# Fitting a minibinder to a Bet v I/Major latex protein domain

A surface that mixes greasy and charged side chains poses a chemical problem: a binder must cover the nonpolar parts without stranding charges away from water. The site on this target, a Bet v I/Major latex protein domain-containing protein from leotiomyceta, was such a mixture, spread over helix, strands and loops. All structures and binding effects described here were computed, not measured.

Target sequence: MSKSSLVHYTTVTRDVDAPIGELWGLVAGFGAEKAWYPGAISVSLEGFGLGSIRTFDYVYPAGKNKGKRYTFSEELTECDASKHSMTFRVRRPDYPDMIAFGTTVLDSLGPNKSRFRWIAEGSPLPDEYMAVLREDLDERFDRLIVAMANQLVKDD

Starting 68-residue minibinder: MDRRELIMEAWFLVGEAEDLSDDDRKELAEMKRELMEVLESSPDDPESNKEIEEKIEEIRRKIEELQQ

Predicted structure:
């Protein structure tokens, strides 16, 4: 299935009190997520640049799924630093037929304020599954953006 | 189990299991693929949900067998 056949799963938007360059430096550090990503037990990187794959060993750090563990990987498929945008394809070894993409996009709201959007899209799924997935992704993406914002505050 | 609980159980199935070889994970992923097809194609009713529960249990028993 090509990307053009995808449906929108969710978008989480949060404004962060940080310069866009600092926020971009953190989110675009593909493979370095262990430093800030809640629940990342380990992160490894295979390759460099477009086509590189980051692989997470992950445990839910909070919420109703707290303690559940699984592995997933993300391939960097698009990256445009001039637009502060990157897209990655999500894969799970235990669910190889899954088609899913994440996109992170930043917009400047001023010298010390940025807008972070985390967008998920993928193949159509049954309505009940879509509802469960959307709830999970909304919680996860919000937690991730907050974690990045908190990481940057520590540095003044 | 209600349908939302079954979906969450299926979502984590196989992936949360530890200490499995790559070949065993491929075998289990195929079993999971069949489960996900049933989930995708069936309505939310007691008969269909029971079928899903049985498939989940079949996969869990297989995981236990492979971990020995």
């Amino acid at each position: 299935m090509s990307k053009s056949s995808l449906v929108h799963y969710t978008t989480v938007t949060r404004d962060v009190d940080a310069p866009i360059g600092e926020l971009w430096g953190l989110v675009a550090g593909f493979g370095a997520e262990k430093a800030w990503y809640p629940g990342a037990i380990s992160v490894s990187l295979e390759g460099f640049g477009l086509g590189s794959i980051r692989t997470f060993d992950y445990v839910y750090p909070a919420g109703k799924n707290k303690g559940k563990r699984y592995t997933f990987s993300e391939e960097l498929t698009e990256c445009d630093a001039s637009k502060h945008s990157m897209t990655f394809r999500v894969r799970r070894p235990d669910y190889p037929d899954m088609i899913a993409f994440g996109t992170t996009v930043l917009d400047s709201l001023g010298p010390n304020k940025s807008r972070f959007r985390w967008i998920a899209e993928g193949s159509p799924l049954p309505d009940e599954y879509m509802a469960v997935l959307r709830e999970d992704l909304d919680e996860r993406f919000d937690r991730l953006i907050v974690a990045m914002a908190n990481q940057l505050v520590k540095d003044d | 189990m209600d349908r939302r609980e079954l979906i969450m159980e299926a979502w984590f199935l196989v992936g949360e299991a530890e200490d499995l070889s790559d070949d065993d994970r491929k075998e289990l992923a195929e079993m999971k693929r069949e489960l996900m097809e049933v989930l995708e194609s069936s309505p939310d009713d007691p008969e269909s949900n029971k079928e899903i529960e049985e498939k989940i249990e079949e996969i869990r028993r297989k995981i236990e067998e492979l971990q020995q």

Each variant was built from, and compared with, the best design so far, called the incumbent. Replaced residues belong to the binder, and their contact partners to the target.

## Glutamine in place of Met8, glutamate in place of Leu13, arginine in place of Lys32

On the binder's first helix, Met8 rested against Val132 and Leu13 grazed Asp94. On the second, Lys32 formed a salt bridge with Asp94, close to the like-charged Arg92.

The variant was a poorer predicted binder, with no reliable placement on the target. Losing nonpolar cover for Val132 or bringing an acid near Asp94 may have hurt.

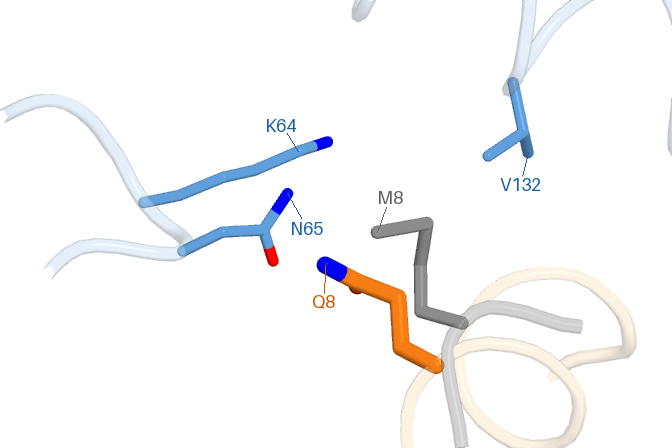
Glutamine in place of Met8, overlaid on the earlier pose near Lys64, Asn65 and Val132, with the old side chain gray, the new orange and target residues blue. In every panel, a dashed line is a polar contact in that particular model; the discussion ignores those that don't recur across predictions.

## Arginine in place of Glu65

The binder's Glu65, on the third helix, had no lasting contact with the target. Reversing its charge left predicted binding essentially unchanged, and the incumbent stayed. The variant's pose was uncertain, but the position probably lay too far away to matter.

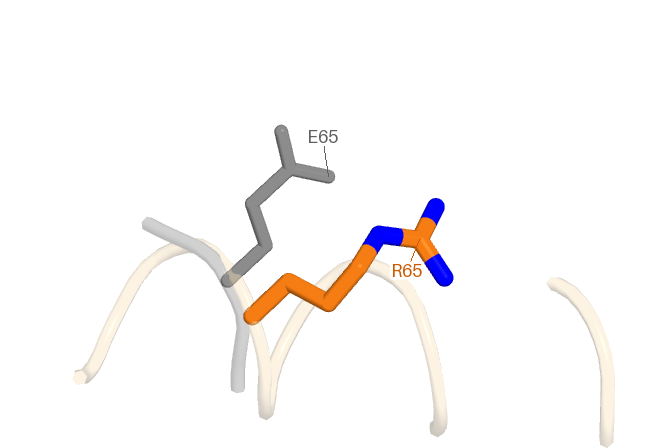
Arginine in place of Glu65, with no target residue near enough to draw.

## Phenylalanine in place of Met8, tyrosine in place of Phe12, isoleucine in place of Leu13

Phe12 lay among Tyr60, Asn65, Lys68 and Tyr70, while Met8 touched Val132 and Leu13 only brushed Asp94.

A predicted loss followed, and the binder's position was unresolved. A rigid ring at 8 or an added hydroxyl at 12 might have fitted badly, though neither was tested alone.

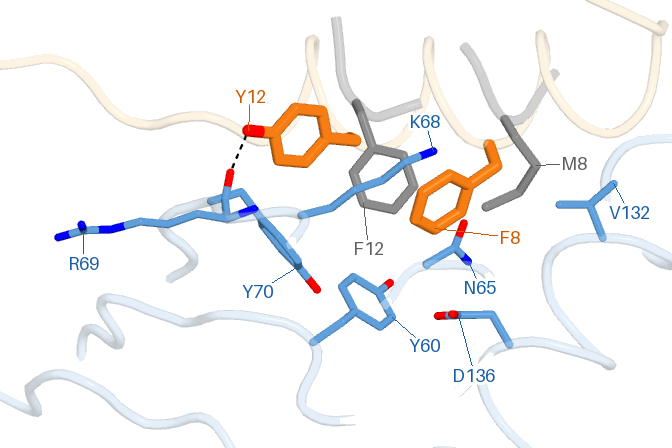
Tyrosine in place of Phe12 and phenylalanine in place of Met8, with Tyr60, Lys68, Tyr70 and Val132.

## Phenylalanine in place of Arg4, isoleucine in place of Phe12, glutamate in place of Asp44

Arg4 touched Val132 and paired with Glu135, near Lys64. Phe12 occupied the patch around Tyr60 and Tyr70, and Asp44, in a loop, sat near the similarly negative Glu128.

This combination gave a predicted loss and no dependable pose. Removing both a salt bridge and the ring at 12 was a plausible cause.

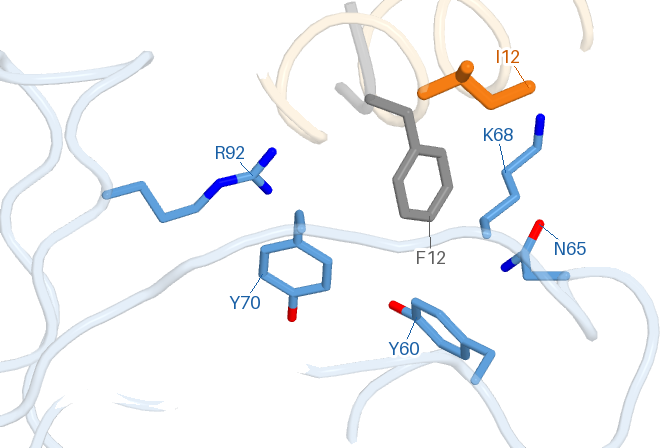
Isoleucine in place of Phe12, overlaid on the earlier pose beside Tyr60, Asn65, Lys68 and Tyr70.

## Valine in place of Ile7, arginine in place of Met8, methionine in place of Trp11

Ile7 lay against Glu128, Tyr129 and Val132, and Met8 against Val132. Trp11 touched Arg92, Tyr95, Met98, Tyr129 and Leu133, with a backbone hydrogen bond to Arg92.

The result was a better predicted binder and the new incumbent. Val7 kept the same partners. Arg8 bridged to Glu135, although near Lys64, which the binder's Arg4 no longer approached. Met11 retained the hydrogen bond and settled against Tyr129, Val132 and Leu133. A flexible chain may have suited that nonpolar patch better than a broad ring, but the credit could not be divided.

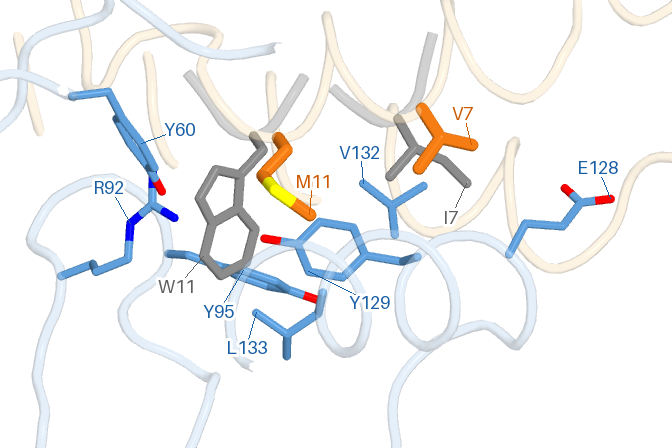
Methionine in place of Trp11 and valine in place of Ile7, with Arg92, Tyr129, Val132 and Leu133.

## Asparagine in place of Met11

Met11 now covered Tyr129, Val132 and Leu133. Replacing it brought a large predicted loss, and no trustworthy arrangement emerged. A short amide would probably cover this patch poorly, and burying it without hydrogen-bond partners is costly.

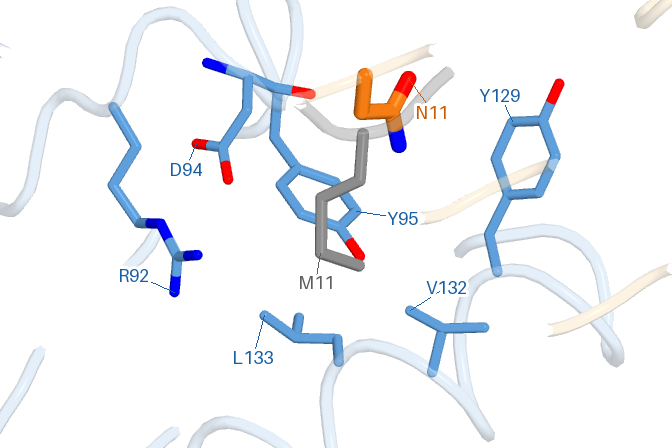
Asparagine in place of Met11, near Tyr129, Val132 and Leu133.

## Tyrosine in place of Arg3, isoleucine in place of Met11, glutamine in place of Glu40

Arg3 formed a salt bridge with Glu128, Met11 sat on the nonpolar patch, and Glu40, on the second helix, leaned on Pro126.

The variant was a much poorer predicted binder and could not be placed reliably. Isoleucine is greasy but branches near the backbone, so it may have lacked methionine's reach. The removed salt bridge could also have mattered.

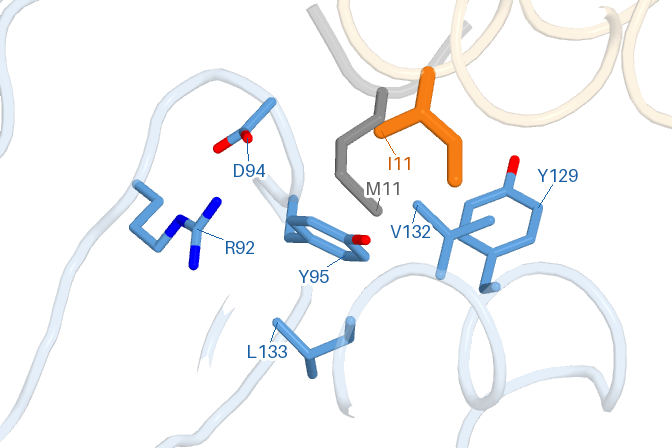
Isoleucine in place of Met11, beside Tyr129, Val132 and Leu133.

## Aspartate in place of Glu40

Glu40 rested on Pro126. Shortening it by a methylene group produced a predicted loss.

Asp40 hydrogen-bonded to Tyr129, and the binder shifted. Its Arg8 gained contact with Lys64 and Asn65, and its Glu9 paired with Lys68, but Met11 left Val132 and Leu133, and Val14 left Asp94. The new contacts apparently did not repay the lost packing.

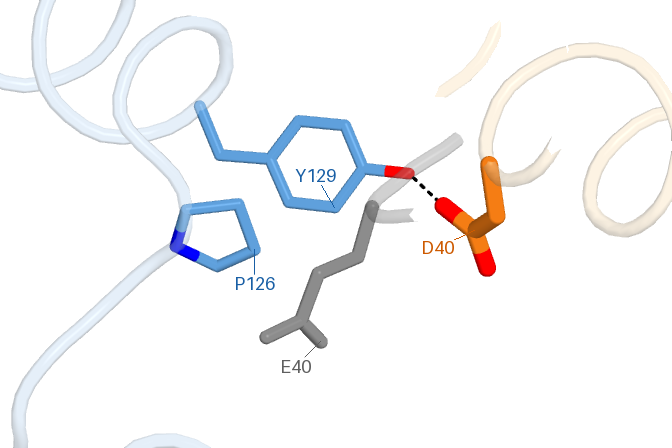
Aspartate in place of Glu40, with Pro126 and Tyr129.

## Tyrosine in place of Val7, valine in place of Met11, tyrosine in place of Val14

Val7 touched Glu128, Tyr129 and Val132, Met11 reached Leu133, and Val14 met Asp94.

The predicted loss was large, with no credible pose. Valine may have been too short at 11, or the new rings may have crowded the interface.

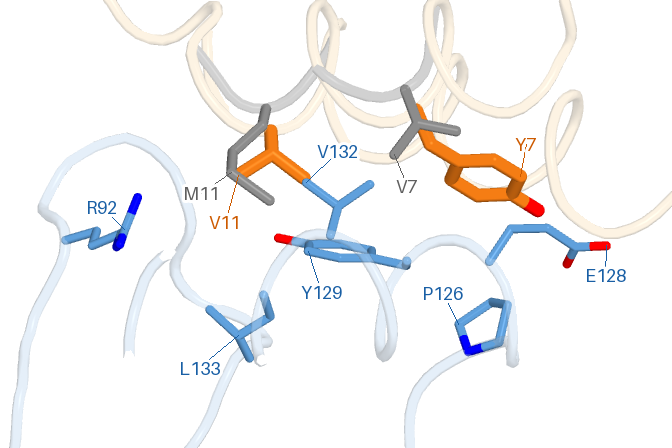
Valine in place of Met11 and tyrosine in place of Val7, near Glu128, Tyr129, Val132 and Leu133.

## Leucine in place of Arg4, alanine in place of Val7, glutamine in place of Gly15

Arg4 by now lay against Ala131 and Val132, and Val7 against Glu128, Tyr129 and Val132. Gly15 only skimmed Arg69, Tyr70, Thr71 and Asp94.

A large predicted gain made this the incumbent. Leu4 met Glu128 and Val132, Ala7 touched Glu128 and Tyr129, and Gln15 reached Tyr70. The binder's Lys32 gained a hydrogen bond to Tyr129 and cleared Arg92, while its Glu18 lost a salt bridge to Arg69. Smaller side chains at 4 and 7 may have eased the helix into place while glutamine filled a gap, though none was isolated.

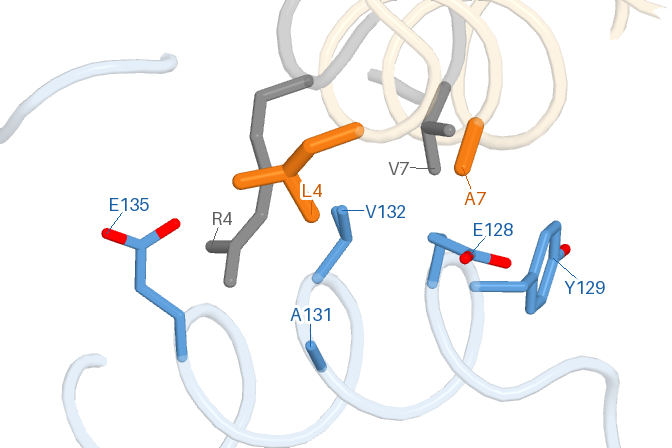
Alanine in place of Val7 and leucine in place of Arg4, with Glu128, Tyr129 and Val132.

## Isoleucine in place of Ala29, glutamine in place of Lys32, serine in place of Glu40

Ala29 touched Asp94 and Pro96. Lys32 paired with Asp94, lay against Tyr95 and hydrogen-bonded to Tyr129, while Glu40 grazed Pro126.

Together these gave a large predicted loss. Ser40 touched Pro126, but Ile29 kept only Pro96, and Gln32 hardly reached Asp94. Losing lysine's charge and length was a likely contributor.

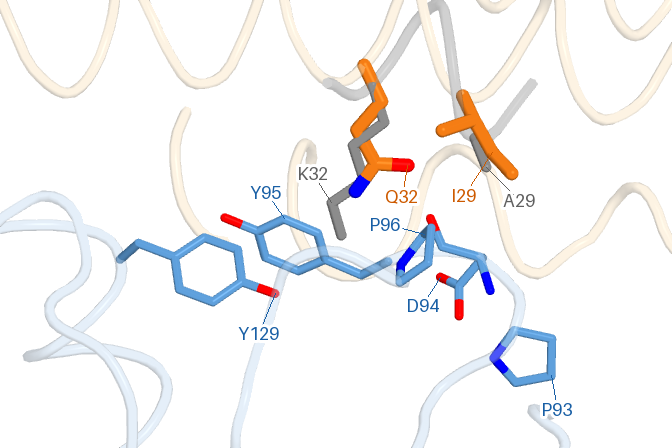
Glutamine in place of Lys32 and isoleucine in place of Ala29, with Asp94, Tyr95, Pro96 and Tyr129.

## Methionine in place of Arg8, histidine in place of Met36, alanine in place of Val38

Arg8 touched Val132 and paired with Glu135. Met36 nestled among Tyr95, Pro126 and Tyr129, whereas Val38 made no stable target contact.

This was a far poorer predicted binder, its placement uncertain. The missing salt bridge or a polar ring in methionine's niche could each have been responsible.

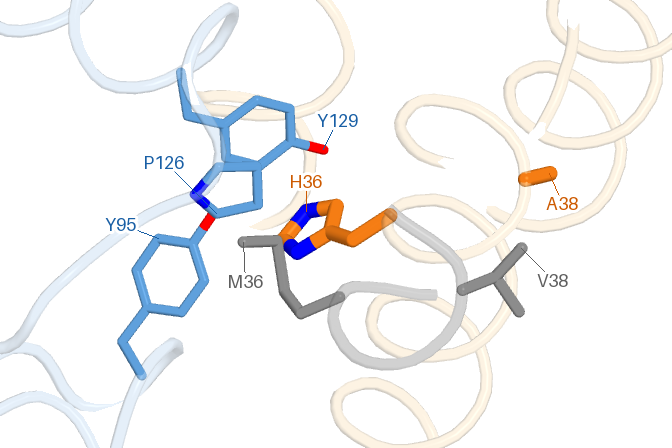
Histidine in place of Met36 and alanine in place of Val38, with Tyr95, Pro126 and Tyr129.

## Lysine in place of Leu4, leucine in place of Arg8, lysine in place of Glu16

Leu4 lay against Glu128 and Val132, Arg8 bridged to Glu135, and Glu16, in a loop, bridged to Lys68.

The outcome was a large predicted loss. Leu8 still touched Val132, and Lys4 took over Glu135, near Lys64, but Lys16 faced the positive Arg69. The binder's Arg3 also lost its salt bridge to Glu128, and Lys32 left Tyr129. Repulsion and these lost contacts probably outweighed the new pairing.

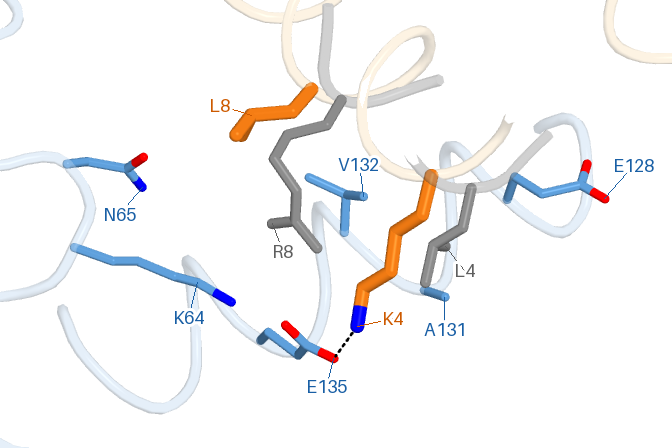
Lysine in place of Leu4 and leucine in place of Arg8, with Lys64, Val132 and Glu135.

## Methionine in place of Val14

Val14 touched Asp94. Lengthening it yielded a predicted gain, and the variant became the incumbent.

The pose shifted, with Met14 reaching Tyr95 and Tyr129 and making a backbone hydrogen bond to Arg92. The binder's Ala10 met Tyr129, Met11 met Asp136, and Gln15 hydrogen-bonded to Tyr60. Better cover of the tyrosines seemingly outweighed losing the salt bridges from Arg3 to Glu128 and from Glu16 to Lys68.

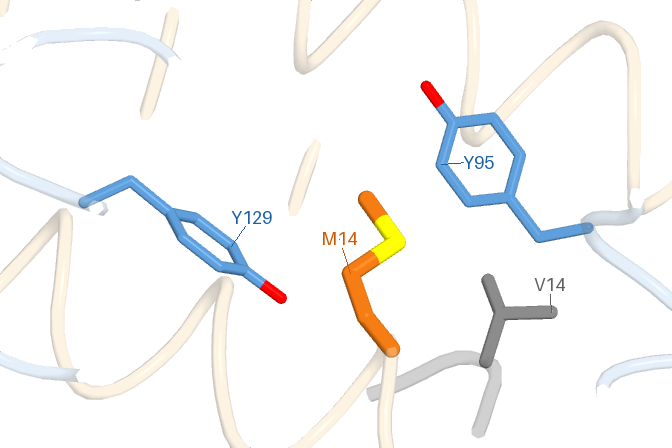
Methionine in place of Val14, beside Tyr95 and Tyr129, with the old binder overlaid on the new pose.

## Leucine in place of Arg3, arginine in place of Glu51, phenylalanine in place of Glu58

Arg3 rested against Glu128, while Glu51 and Glu58, on the third helix, had no persistent target contacts.

A large predicted loss resulted. Leu3 still touched Glu128, and the other replacements stayed clear of the target. The binder's Gln15 lost a hydrogen bond to Tyr70, and its Arg25 left Pro93, but the contacts did not explain so large an effect.

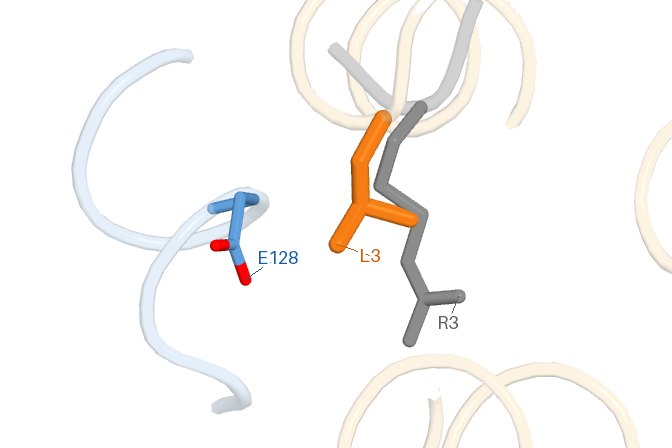
Leucine in place of Arg3, next to Glu128.

## Glutamine in place of Met36

Met36 sat among Tyr95, Pro126 and Tyr129. This replacement alone made a much poorer predicted binder, without a dependable pose. Glutamine is similar in length to methionine, so polarity was the likely problem, as it may have been with histidine.

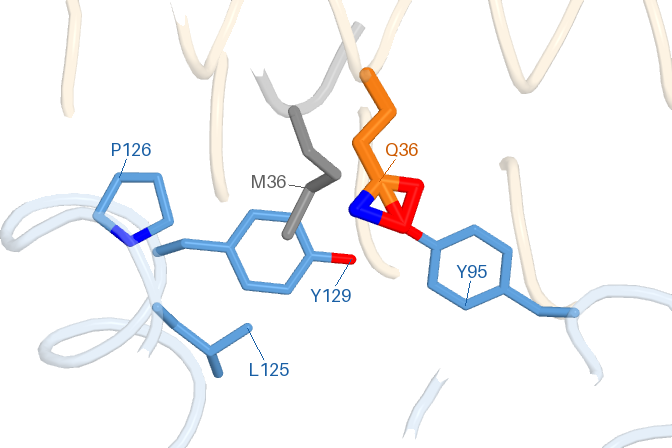
Glutamine in place of Met36, with Tyr95, Leu125, Pro126 and Tyr129.

## What the predictions favored

The best design was the variant that introduced Met14, which also carried Leu4, Ala7, Arg8, Met11 and Gln15. It was a far better predicted binder than the start, with a confidently modelled interface.

Final sequence: MDRLELAREAMFLMQEAEDLSDDDRKELAEMKRELMEVLESSPDDPESNKEIEEKIEEIRRKIEELQQ

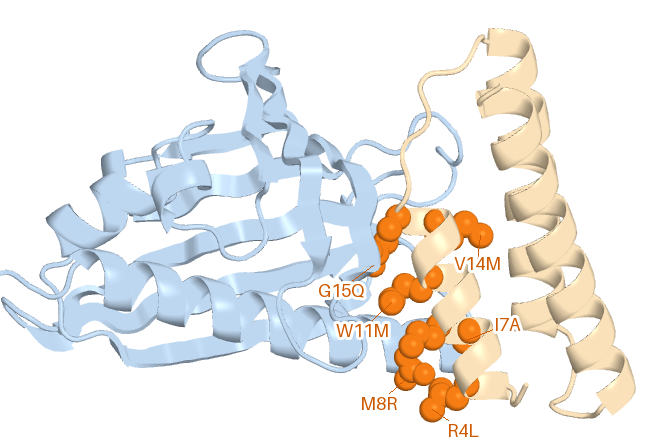
The final complex, with the target pale blue, the binder pale orange and side chains that differ from the start as orange spheres.

Above all, the predictions favored long, flexible, nonpolar side chains around the target's Tyr129. The binder's Met11 also covered Val132 and Leu133, Met14 reached Tyr95, and Met36 lay against Tyr95 and Pro126. Single replacements supported each of these positions.

Evidence elsewhere came from combined replacements and was less certain. It favored leucine at binder position 4 and a small residue at 7 against the target's helix, with Phe12 beside Tyr60 and Gln15 hydrogen-bonding to Tyr60 and Tyr70. Positive charges suited position 8, opposite Glu135, and position 32, opposite Asp94.

The predictions argued against polar residues at 11 or 36 and against shortening Glu40 to aspartate. More tentatively, they discouraged isoleucine or valine at 11, rings at 7 or 8, and a positive charge at 16.